Side-chain replacements in a nanobody directed at a Burkholderiales NIPSNAP family protein

A tryptophan on a helix, directly followed by an arginine, marked the site examined on the target, a NIPSNAP family protein from Burkholderiales. The surrounding helices and strands presented charged, aromatic and aliphatic side chains to the binder, a nanobody. All structures and effects described here came from computation, and none was measured experimentally.

Target sequence: MPHERNDKAAMKLVEVRTYRLKPDCAERFIAAVHMALPLVRASGMDVVAFGRSDHEHESFFLIRAFDSREQLVAQQDAFYGSDAWRQGPRAGLIDCLDTYANTLLWLTEAAVDALRANHQV

Starting nanobody sequence: EVQLVESGGGLVQPGRSLTLSCAASGFTVSDYIMGWYRQAPGKQRELVAAIRNGVTKYADSVKGRFTISRDNAKNSIYLQMNSLRPEDTALYYCARLIDGWESDDVDYWGQGTQVTVSS

Co-folded model of the target and the binder:
Amino acid sequence: MPHERNDKAAMKLVEVRTYRLKPDCAERFIAAVHMALPLVRASGMDVVAFGRSDHEHESFFLIRAFDSREQLVAQQDAFYGSDAWRQGPRAGLIDCLDTYANTLLWLTEAAVDALRANHQV
Amino acid sequence: EVQLVESGGGLVQPGRSLTLSCAASGFTVSDYIMGWYRQAPGKQRELVAAIRNGVTKYADSVKGRFTISRDNAKNSIYLQMNSLRPEDTALYYCARLIDGWESDDVDYWGQGTQVTVSS
């Protein structure tokens, strides 16, 4: 039976996270991220992109996509509370952080797919 | 410099209300998970309430009585505590958290404000 879809279902909530690292932490951070990203994906989160920021100091970005703010909270709470994260890459990643910031915006699925295609991890 | 400054603690009778405030500087509160923790004498520090992206989380012991809120214009968070009980007596801390809701996810603690509920 046909039914009307909510037009909002074609949009994704995108989190753009940036990391600024403590000095001389890039190797340790990248190693922790290589361990963490497969775990993030296995938990069900859509990792759209990860990479080094084009800055003079050590900075990185992570882009993830969600269906809603509620899904973002649920998926992130489940992952960051998990033994796999807490007993695995967490220490290596958190110990390297100076600061981070998160920006949330709504993008079309096509825009997300374009970001994904240009920043394959 | 990151600073978290709590205020509003005091001595109150059971059944009364208090509002705790936490003024943040050196960062924007809306960019982080923010929380209230408490520590009673001889006990471990425990989560009371936290807020992330408009979503709130509460300890079971305070649900329905306490409310966390955020005022982005004042770069502050609050804890409205109603129907206070002697068991709520503790040093209350404002906290900034990274990614998770556990005590070891706290990267900055305030100095705390004392709440004492006694006849």
């Amino acid at each position: 039976m046909p039914h009307e879809r909510n037009d909002k279902a074609a949009m994704k909530l995108v989190e753009v996270r940036t990391y600024r690292l403590k000095p001389d932490c890039a190797e340790r951070f990248i190693a922790a991220v290589h361990m963490a990203l497969p775990l993030v994906r296995a938990s069900g989160m859509d990792v759209v992109a990860f990479g080094r920021s084009d800055h003079e100091h050590e900075s990185f970005f992570l882009i993830r996509a969600f269906d809603s703010r509620e899904q973002l909270v649920a998926q992130q709470d489940a992952f960051y509370g998990s033994d796999a994260w807490r007993q695995g890459p967490r220490a290596g990643l958190i110990d390297c952080l100076d600061t981070y910031a998160n920006t949330l915006l709504w993008l079309t699925e096509a825009a997300v797919d374009a970001l994904r295609a240009n920043h394959q991890v | 410099e990151v600073q978290l400054v709590e205020s509003g603690g005091g001595l109150v009778q059971p059944g009364r209300s208090l509002t705790l405030s936490c003024a943040a500087s050196g960062f924007t509160v809306s960019d982080y998970i923010m929380g209230w923790y408490r520590q009673a004498p001889g006990k471990q520090r425990e989560l009371v309430a936290a807020i992330r992206n408009g979503v709130t989380k509460y300890a079971d012991s305070v649900k329905g009585r306490f409310t966390i809120s955020r005022d982005n214009a004042k770069n502050s968070i609050y804890l409205q505590m109603n129907s206070l009980r002697p068991e709520d007596t503790a040093l209350y801390y404002c906290a900034r958290l990274i990614d998770g809701w556990e005590s070891d996810d706290v990267d900055y603690w305030g100095q705390g404000t004392q709440v004492t509920v006694s006849s």

Residues were numbered sequentially along each chain, without an antibody scheme. Each mutant was made from and compared with the reference, the best design up to that point.

The first mutant was I98L+G100S, in CDR3, where Ile98 rested on target Tyr100 and Gly100 grazed target Tyr80. Computed binding stayed about level, and the starting design remained the reference. Ser100 hydrogen-bonded to target Asp77 and lay against Tyr80, but Leu98 made only faint contact and the pose shifted. Salt bridges from binder Asp99 and Asp104 were lost, so gains and losses may have cancelled.

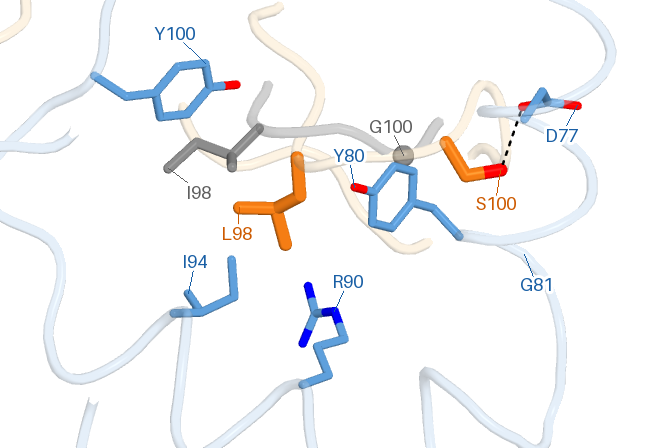
I98L+G100S near target Asp77, Tyr80 and Tyr100, with old side chains gray, new ones orange and target residues blue. Throughout, dashed lines are the polar contacts of just the one model drawn; the discussion ignores those that don't recur across predictions.

E102Y replaced a CDR3 glutamate that leaned on target Arg86. It was predicted to be harmless but brought no gain and was not kept. Tyr102 touched both Arg86 and Gly81 of the target, suggesting that this contact did not require a negative charge.

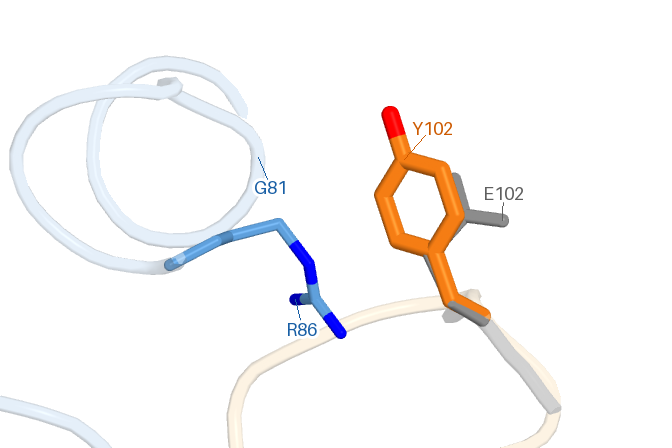
E102Y beside target Gly81 and Arg86.

I98M+D105Q changed the isoleucine on target Tyr100 and a CDR3 aspartate that formed salt bridges with target Arg86 and Arg90. Computed binding went down sharply, and no reliable pose emerged. Neutralizing the partner of two arginines was a plausible cause, although the methionine could also have contributed.

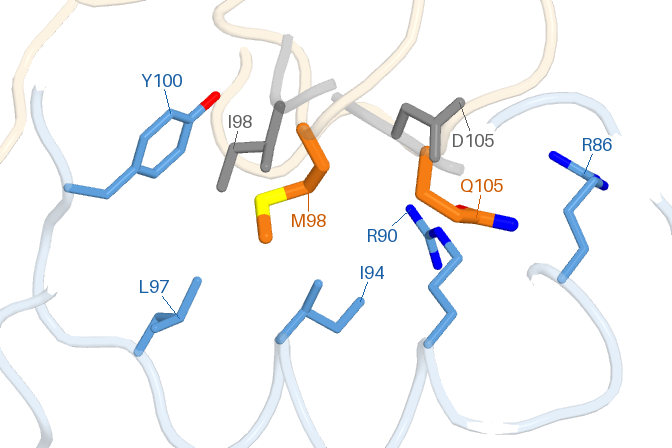
I98M+D105Q with target Arg86, Arg90 and Tyr100.

D99G removed a CDR3 side chain that paired with target Arg17 and lay against target Tyr80. The modelled interface deteriorated severely, leaving the nanobody's placement uncertain. Glycine probably left this space unfilled and made the loop more flexible.

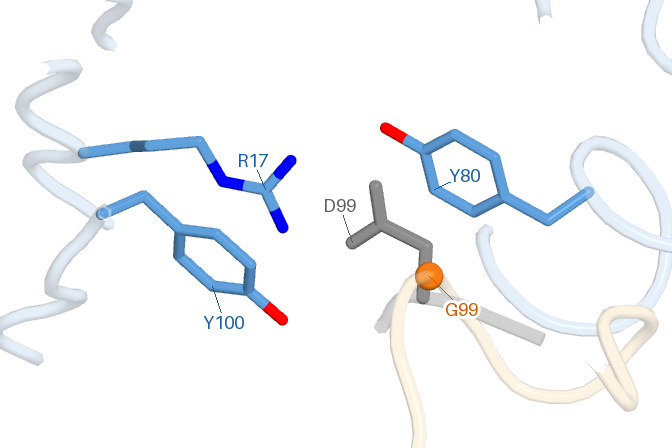
D99G overlaid on the reference pose, near target Arg17, Tyr80 and Tyr100.

D99L exchanged the same aspartate, with its salt bridge to target Arg17, for leucine. Computed binding went up, and this mutant became the reference. Leu99 settled among target Tyr80, Trp85, Ile94 and Tyr100, while binder Asp31 gained a hydrogen bond to the backbone of target Asn102. These largely nonpolar surroundings apparently suited a hydrocarbon better than a carboxylate, which is costly to remove from water.

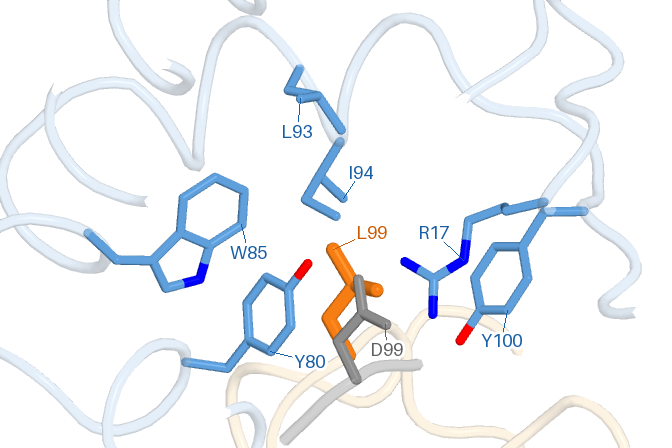
D99L among target Arg17, Tyr80, Trp85, Ile94 and Tyr100.

L99E put an acid, longer than the original one, in place of the leucine within that aromatic cluster. It was predicted to be very harmful, and no dependable pose was found. Glutamate presumably gave up the nonpolar packing without reproducing the geometry that had let aspartate pair with target Arg17.

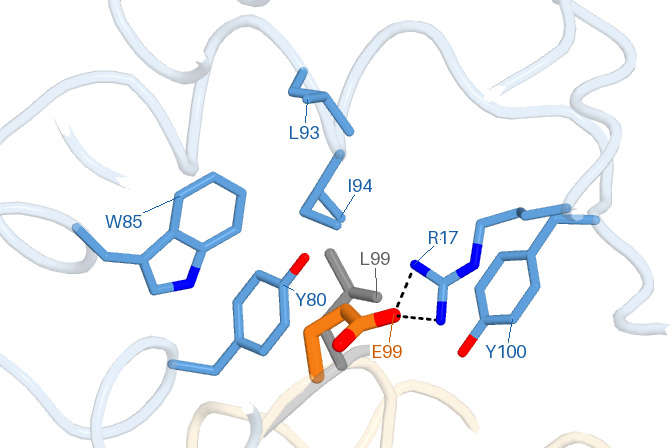
L99E with target Arg17, Tyr80, Trp85 and Tyr100.

D105E lengthened the acid bridging target Arg86 and Arg90 by one methylene group. Computed binding went down steeply, and the complex could not be modelled with confidence. Since the charge was unchanged, the position of the carboxylate seemed to matter.

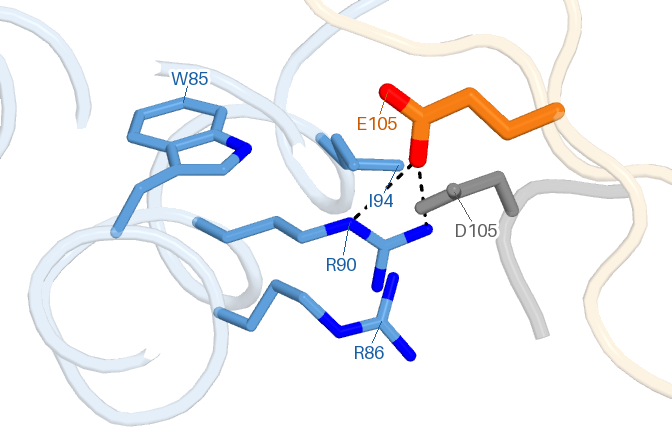
D105E near target Trp85, Arg86 and Arg90.

D104Q altered the neighboring aspartate, which formed a salt bridge with target Arg86 and a backbone hydrogen bond to target Arg90. The modelled interface deteriorated. Gln104 retained the backbone bond but lost the salt bridge, the likely source of the decline.

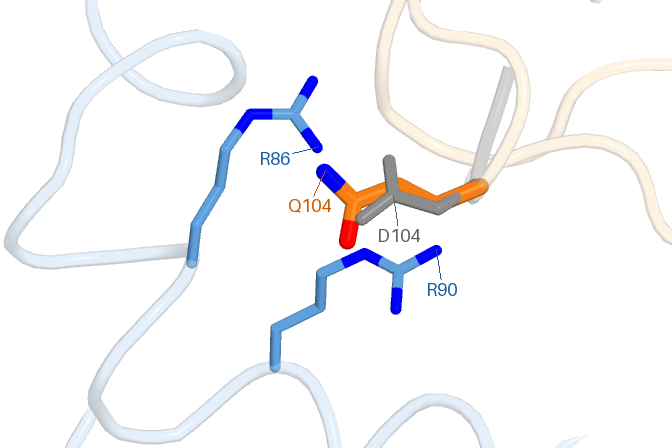
D104Q beside target Arg86 and Arg90.

W101Y replaced a CDR3 tryptophan that pressed against target Asp77 and hydrogen-bonded to it. The replacement was predicted to be helpful and was carried forward. Tyr101 kept both interactions, and binder Arg52 gained contact with target Vali73's side of the helix, although Leu99 lost contact with target Ile94. The smaller ring may have let CDR2 sit closer, since the local contacts alone did not explain the gain.

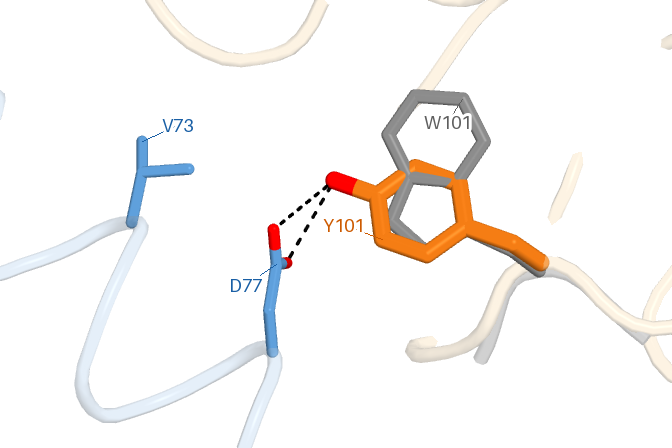
W101Y with target Val73 and Asp77.

V55R placed a long, charged side chain in CDR2, where valine had touched target Val73. Computed binding went down markedly, with no trustworthy pose to inspect. Arginine may have been a poor substitute at a nonpolar contact close to target Arg69.

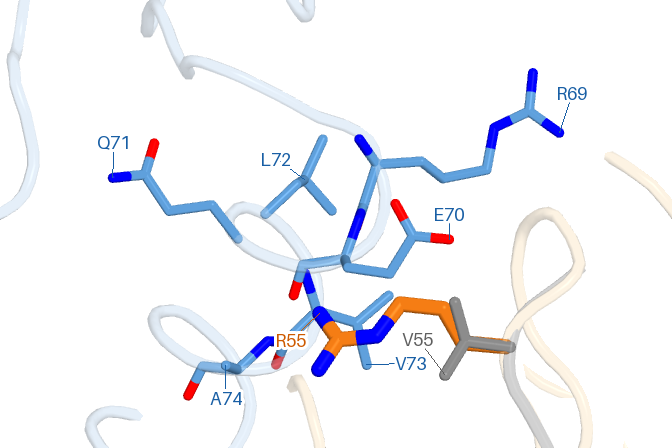
V55R overlaid on the reference pose, near target Arg69, Glu70 and Val73.

N53L changed a CDR2 asparagine that contacted target Arg69 and Leu104 and hydrogen-bonded to that arginine through its backbone. The modelled interface improved, giving a new reference. Leu53 lay against target Leu72, Val73 and Leu104. Matching this aliphatic patch probably outweighed the lost hydrogen bonds, including the one between binder Asp31 and target Asn102.

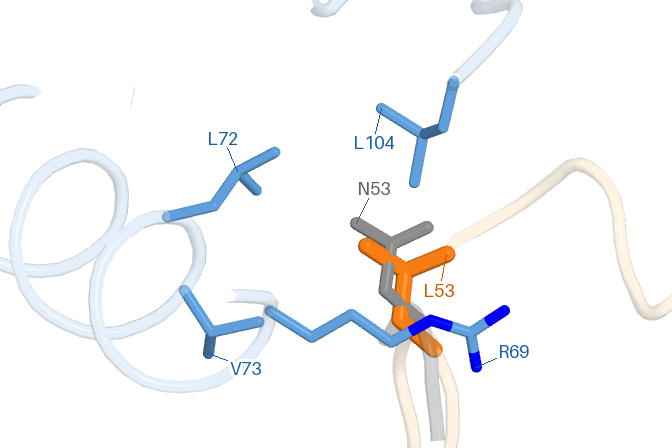
N53L among target Arg69, Leu72, Val73 and Leu104.

Y32R+V55F replaced the CDR1 tyrosine resting on target Tyr100 and the valine on target Val73. Computed binding went up, and both replacements were kept. Arg32 hydrogen-bonded to the backbone of target Tyr100, and Phe55 spread across target Arg69, Glu70 and Val73, while Leu53 lost contact with target Leu72. Broader coverage of the helix or the new hydrogen bond could have been responsible, as neither replacement was made alone.

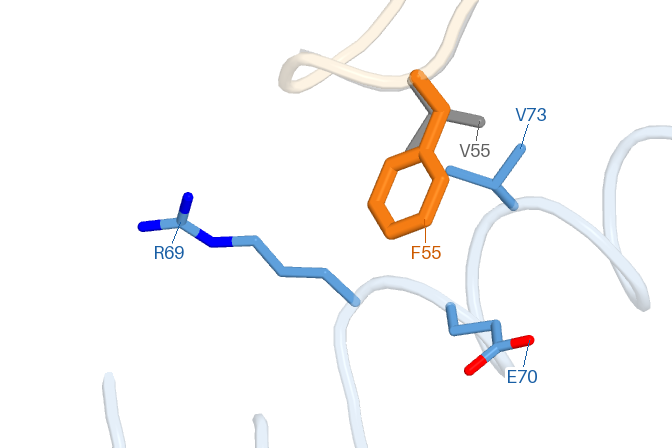
V55F beside target Arg69, Glu70 and Val73.

R32W+Y101N exchanged the arginine bonded to the target Tyr100 backbone and the tyrosine bonded to target Asp77. The pair was predicted to be harmless, without an advantage, and the reference stood. Trp32 lay on target Tyr100, whereas Asn101 only brushed Asp77. New contacts from binder Leu99 to target Ile94 and Tyr100 may have compensated.

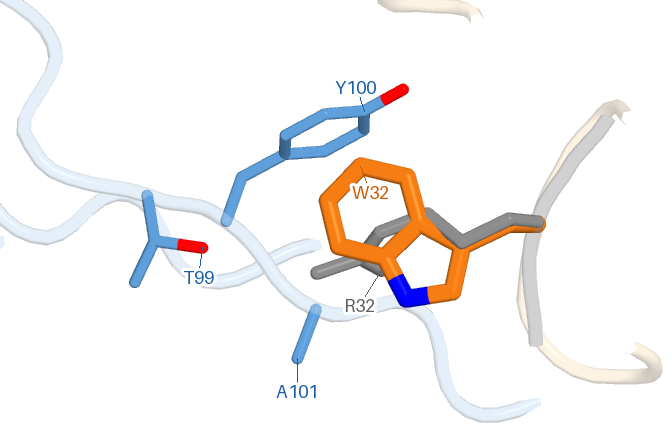
R32W near target Thr99, Tyr100 and Ala101.

R32Y+F55R restored tyrosine in place of the backbone-bonded arginine and replaced the phenylalanine covering target Arg69, Glu70 and Val73. The modelled interface deteriorated. Tyr32 returned to target Tyr100, and Arg55 touched Val73 and formed a salt bridge with Glu70. These contacts apparently did not make up for those the pair gave up.

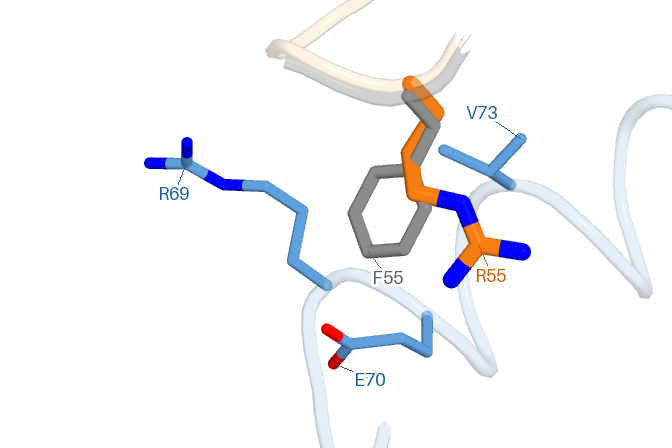
F55R with target Arg69, Glu70 and Val73.

R32M+R52Y altered the same CDR1 arginine together with Arg52 of CDR2. The latter touched target Val73, hydrogen-bonded to Gln76 and formed a salt bridge with Asp77, but also lay near the like charge of target Arg17. Computed binding went down. Met32 rested on target Tyr100, and Tyr52 hydrogen-bonded to target Asn102. Loss of the helix contacts was a likely cause, though position 32 could have shared in it.

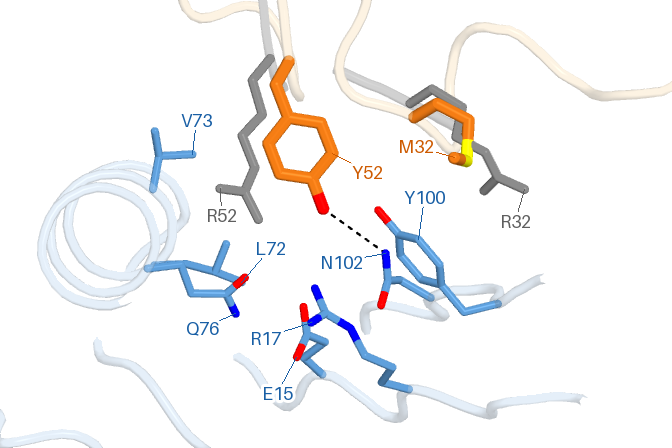
R32M+R52Y near target Arg17, Gln76, Tyr100 and Asn102.

R32I+R52N put smaller residues in place of the arginines that engaged target Tyr100 and the Gln76 and Asp77 pair. The combination was predicted to be harmful. Ile32 touched Tyr100, but Asn52 found no stable partner, probably because it was too short. Binder Lys57 formed a salt bridge with target Asp77, which seemed insufficient compensation.

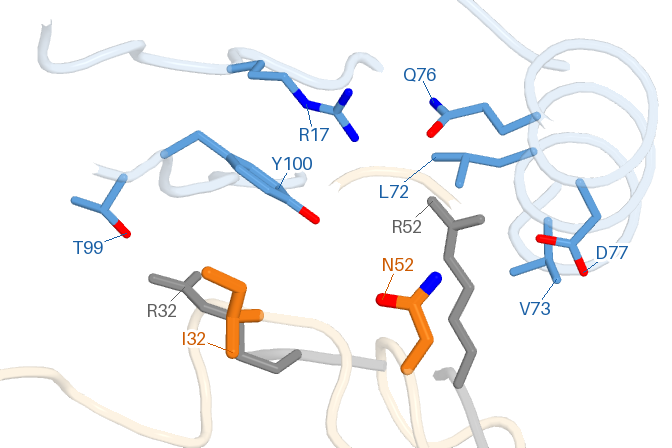
R32I+R52N with target Gln76, Asp77 and Tyr100.

R52I changed only the arginine spanning target Val73, Gln76 and Asp77. The modelled interface deteriorated greatly. Ile52 made no lasting contact, and binder Arg32 and Tyr101 lost their hydrogen bonds to the target, although Lys57 again reached Asp77. The reach and polar bonds of Arg52 thus appeared to outweigh any repulsion from target Arg17.

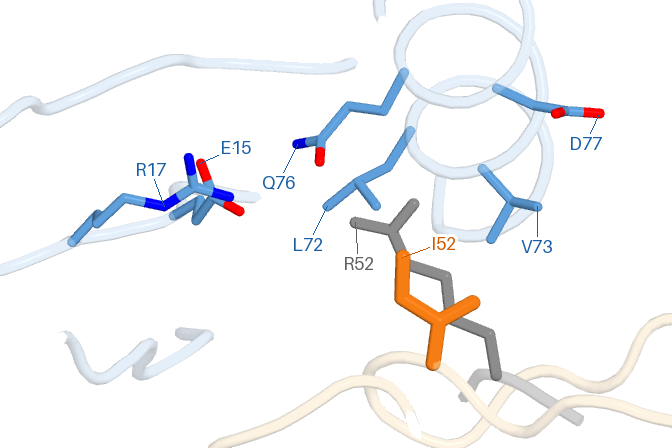
R52I near target Arg17, Val73, Gln76 and Asp77.

F55R, this time alone, replaced the ring lying across target Arg69, Glu70 and Val73. Computed binding went down. Arg55 kept contact with Glu70 and Val73 and added a salt bridge to the former, but no longer touched Arg69. As with V55R, the result suggested that nonpolar packing served this position better than a positive charge.

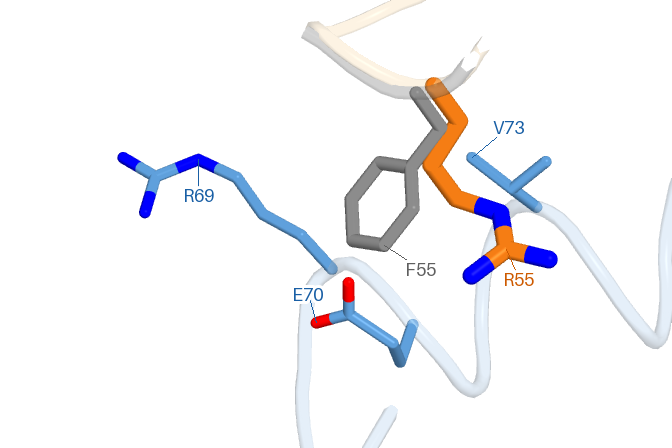
F55R alone, beside target Arg69, Glu70 and Val73.

Y101R introduced a positive charge where tyrosine had touched and hydrogen-bonded to target Asp77. It was predicted to be strongly harmful, and no credible pose was available to explain why. Because a mutant carrying asparagine here had been tolerated, the charge or length of arginine was a likelier cause than loss of the ring.

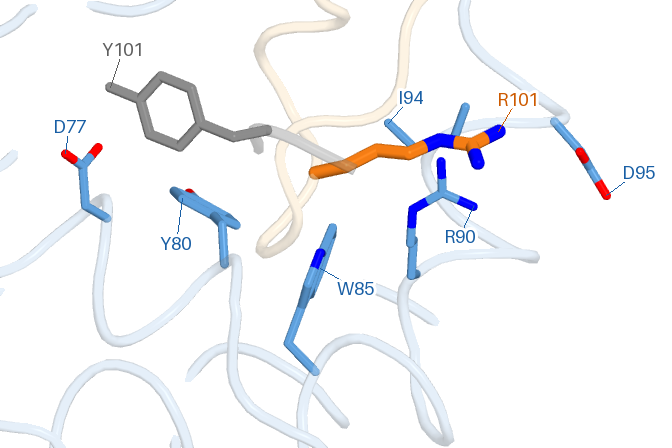
Y101R overlaid on the reference pose, near target Asp77, Tyr80, Trp85 and Arg90.

The best design overall was Y32R+N53L+V55F+D99L+W101Y. Its computed binding was far above that of the starting nanobody, and its interface was modelled with confidence.

Final nanobody sequence: EVQLVESGGGLVQPGRSLTLSCAASGFTVSDRIMGWYRQAPGKQRELVAAIRLGFTKYADSVKGRFTISRDNAKNSIYLQMNSLRPEDTALYYCARLILGYESDDVDYWGQGTQVTVSS

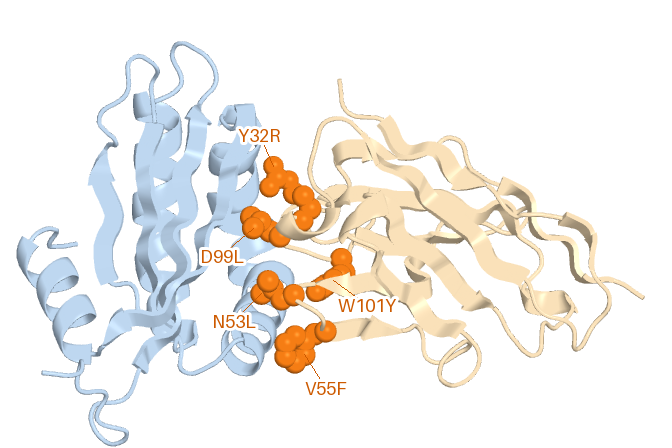
The whole final complex, with the target pale blue, the binder pale orange and side chains that differ from the start as orange spheres.

Taken together, the predictions favored a binder that covered two nonpolar patches while preserving specific charge pairs. Leucine at position 99 suited target Tyr80 and Trp85, and leucine at 53 suited target Val73 and Leu104. Phenylalanine at 55 covered the adjoining helix and was favored jointly with arginine at 32, which bonded to the target Tyr100 backbone. The preferred charged anchors were Arg52, facing target Gln76 and Asp77, and Asp104 and Asp105, facing target Arg86 and Arg90. Position 101 did best with tyrosine, a neutral hydrogen-bond donor to target Asp77, while position 102 accepted either glutamate or tyrosine. The predictions disfavored glycine or an acid at 99, arginine at 55 or 101, removal of Arg52, neutralization of Asp104, and even the conservative lengthening of Asp105.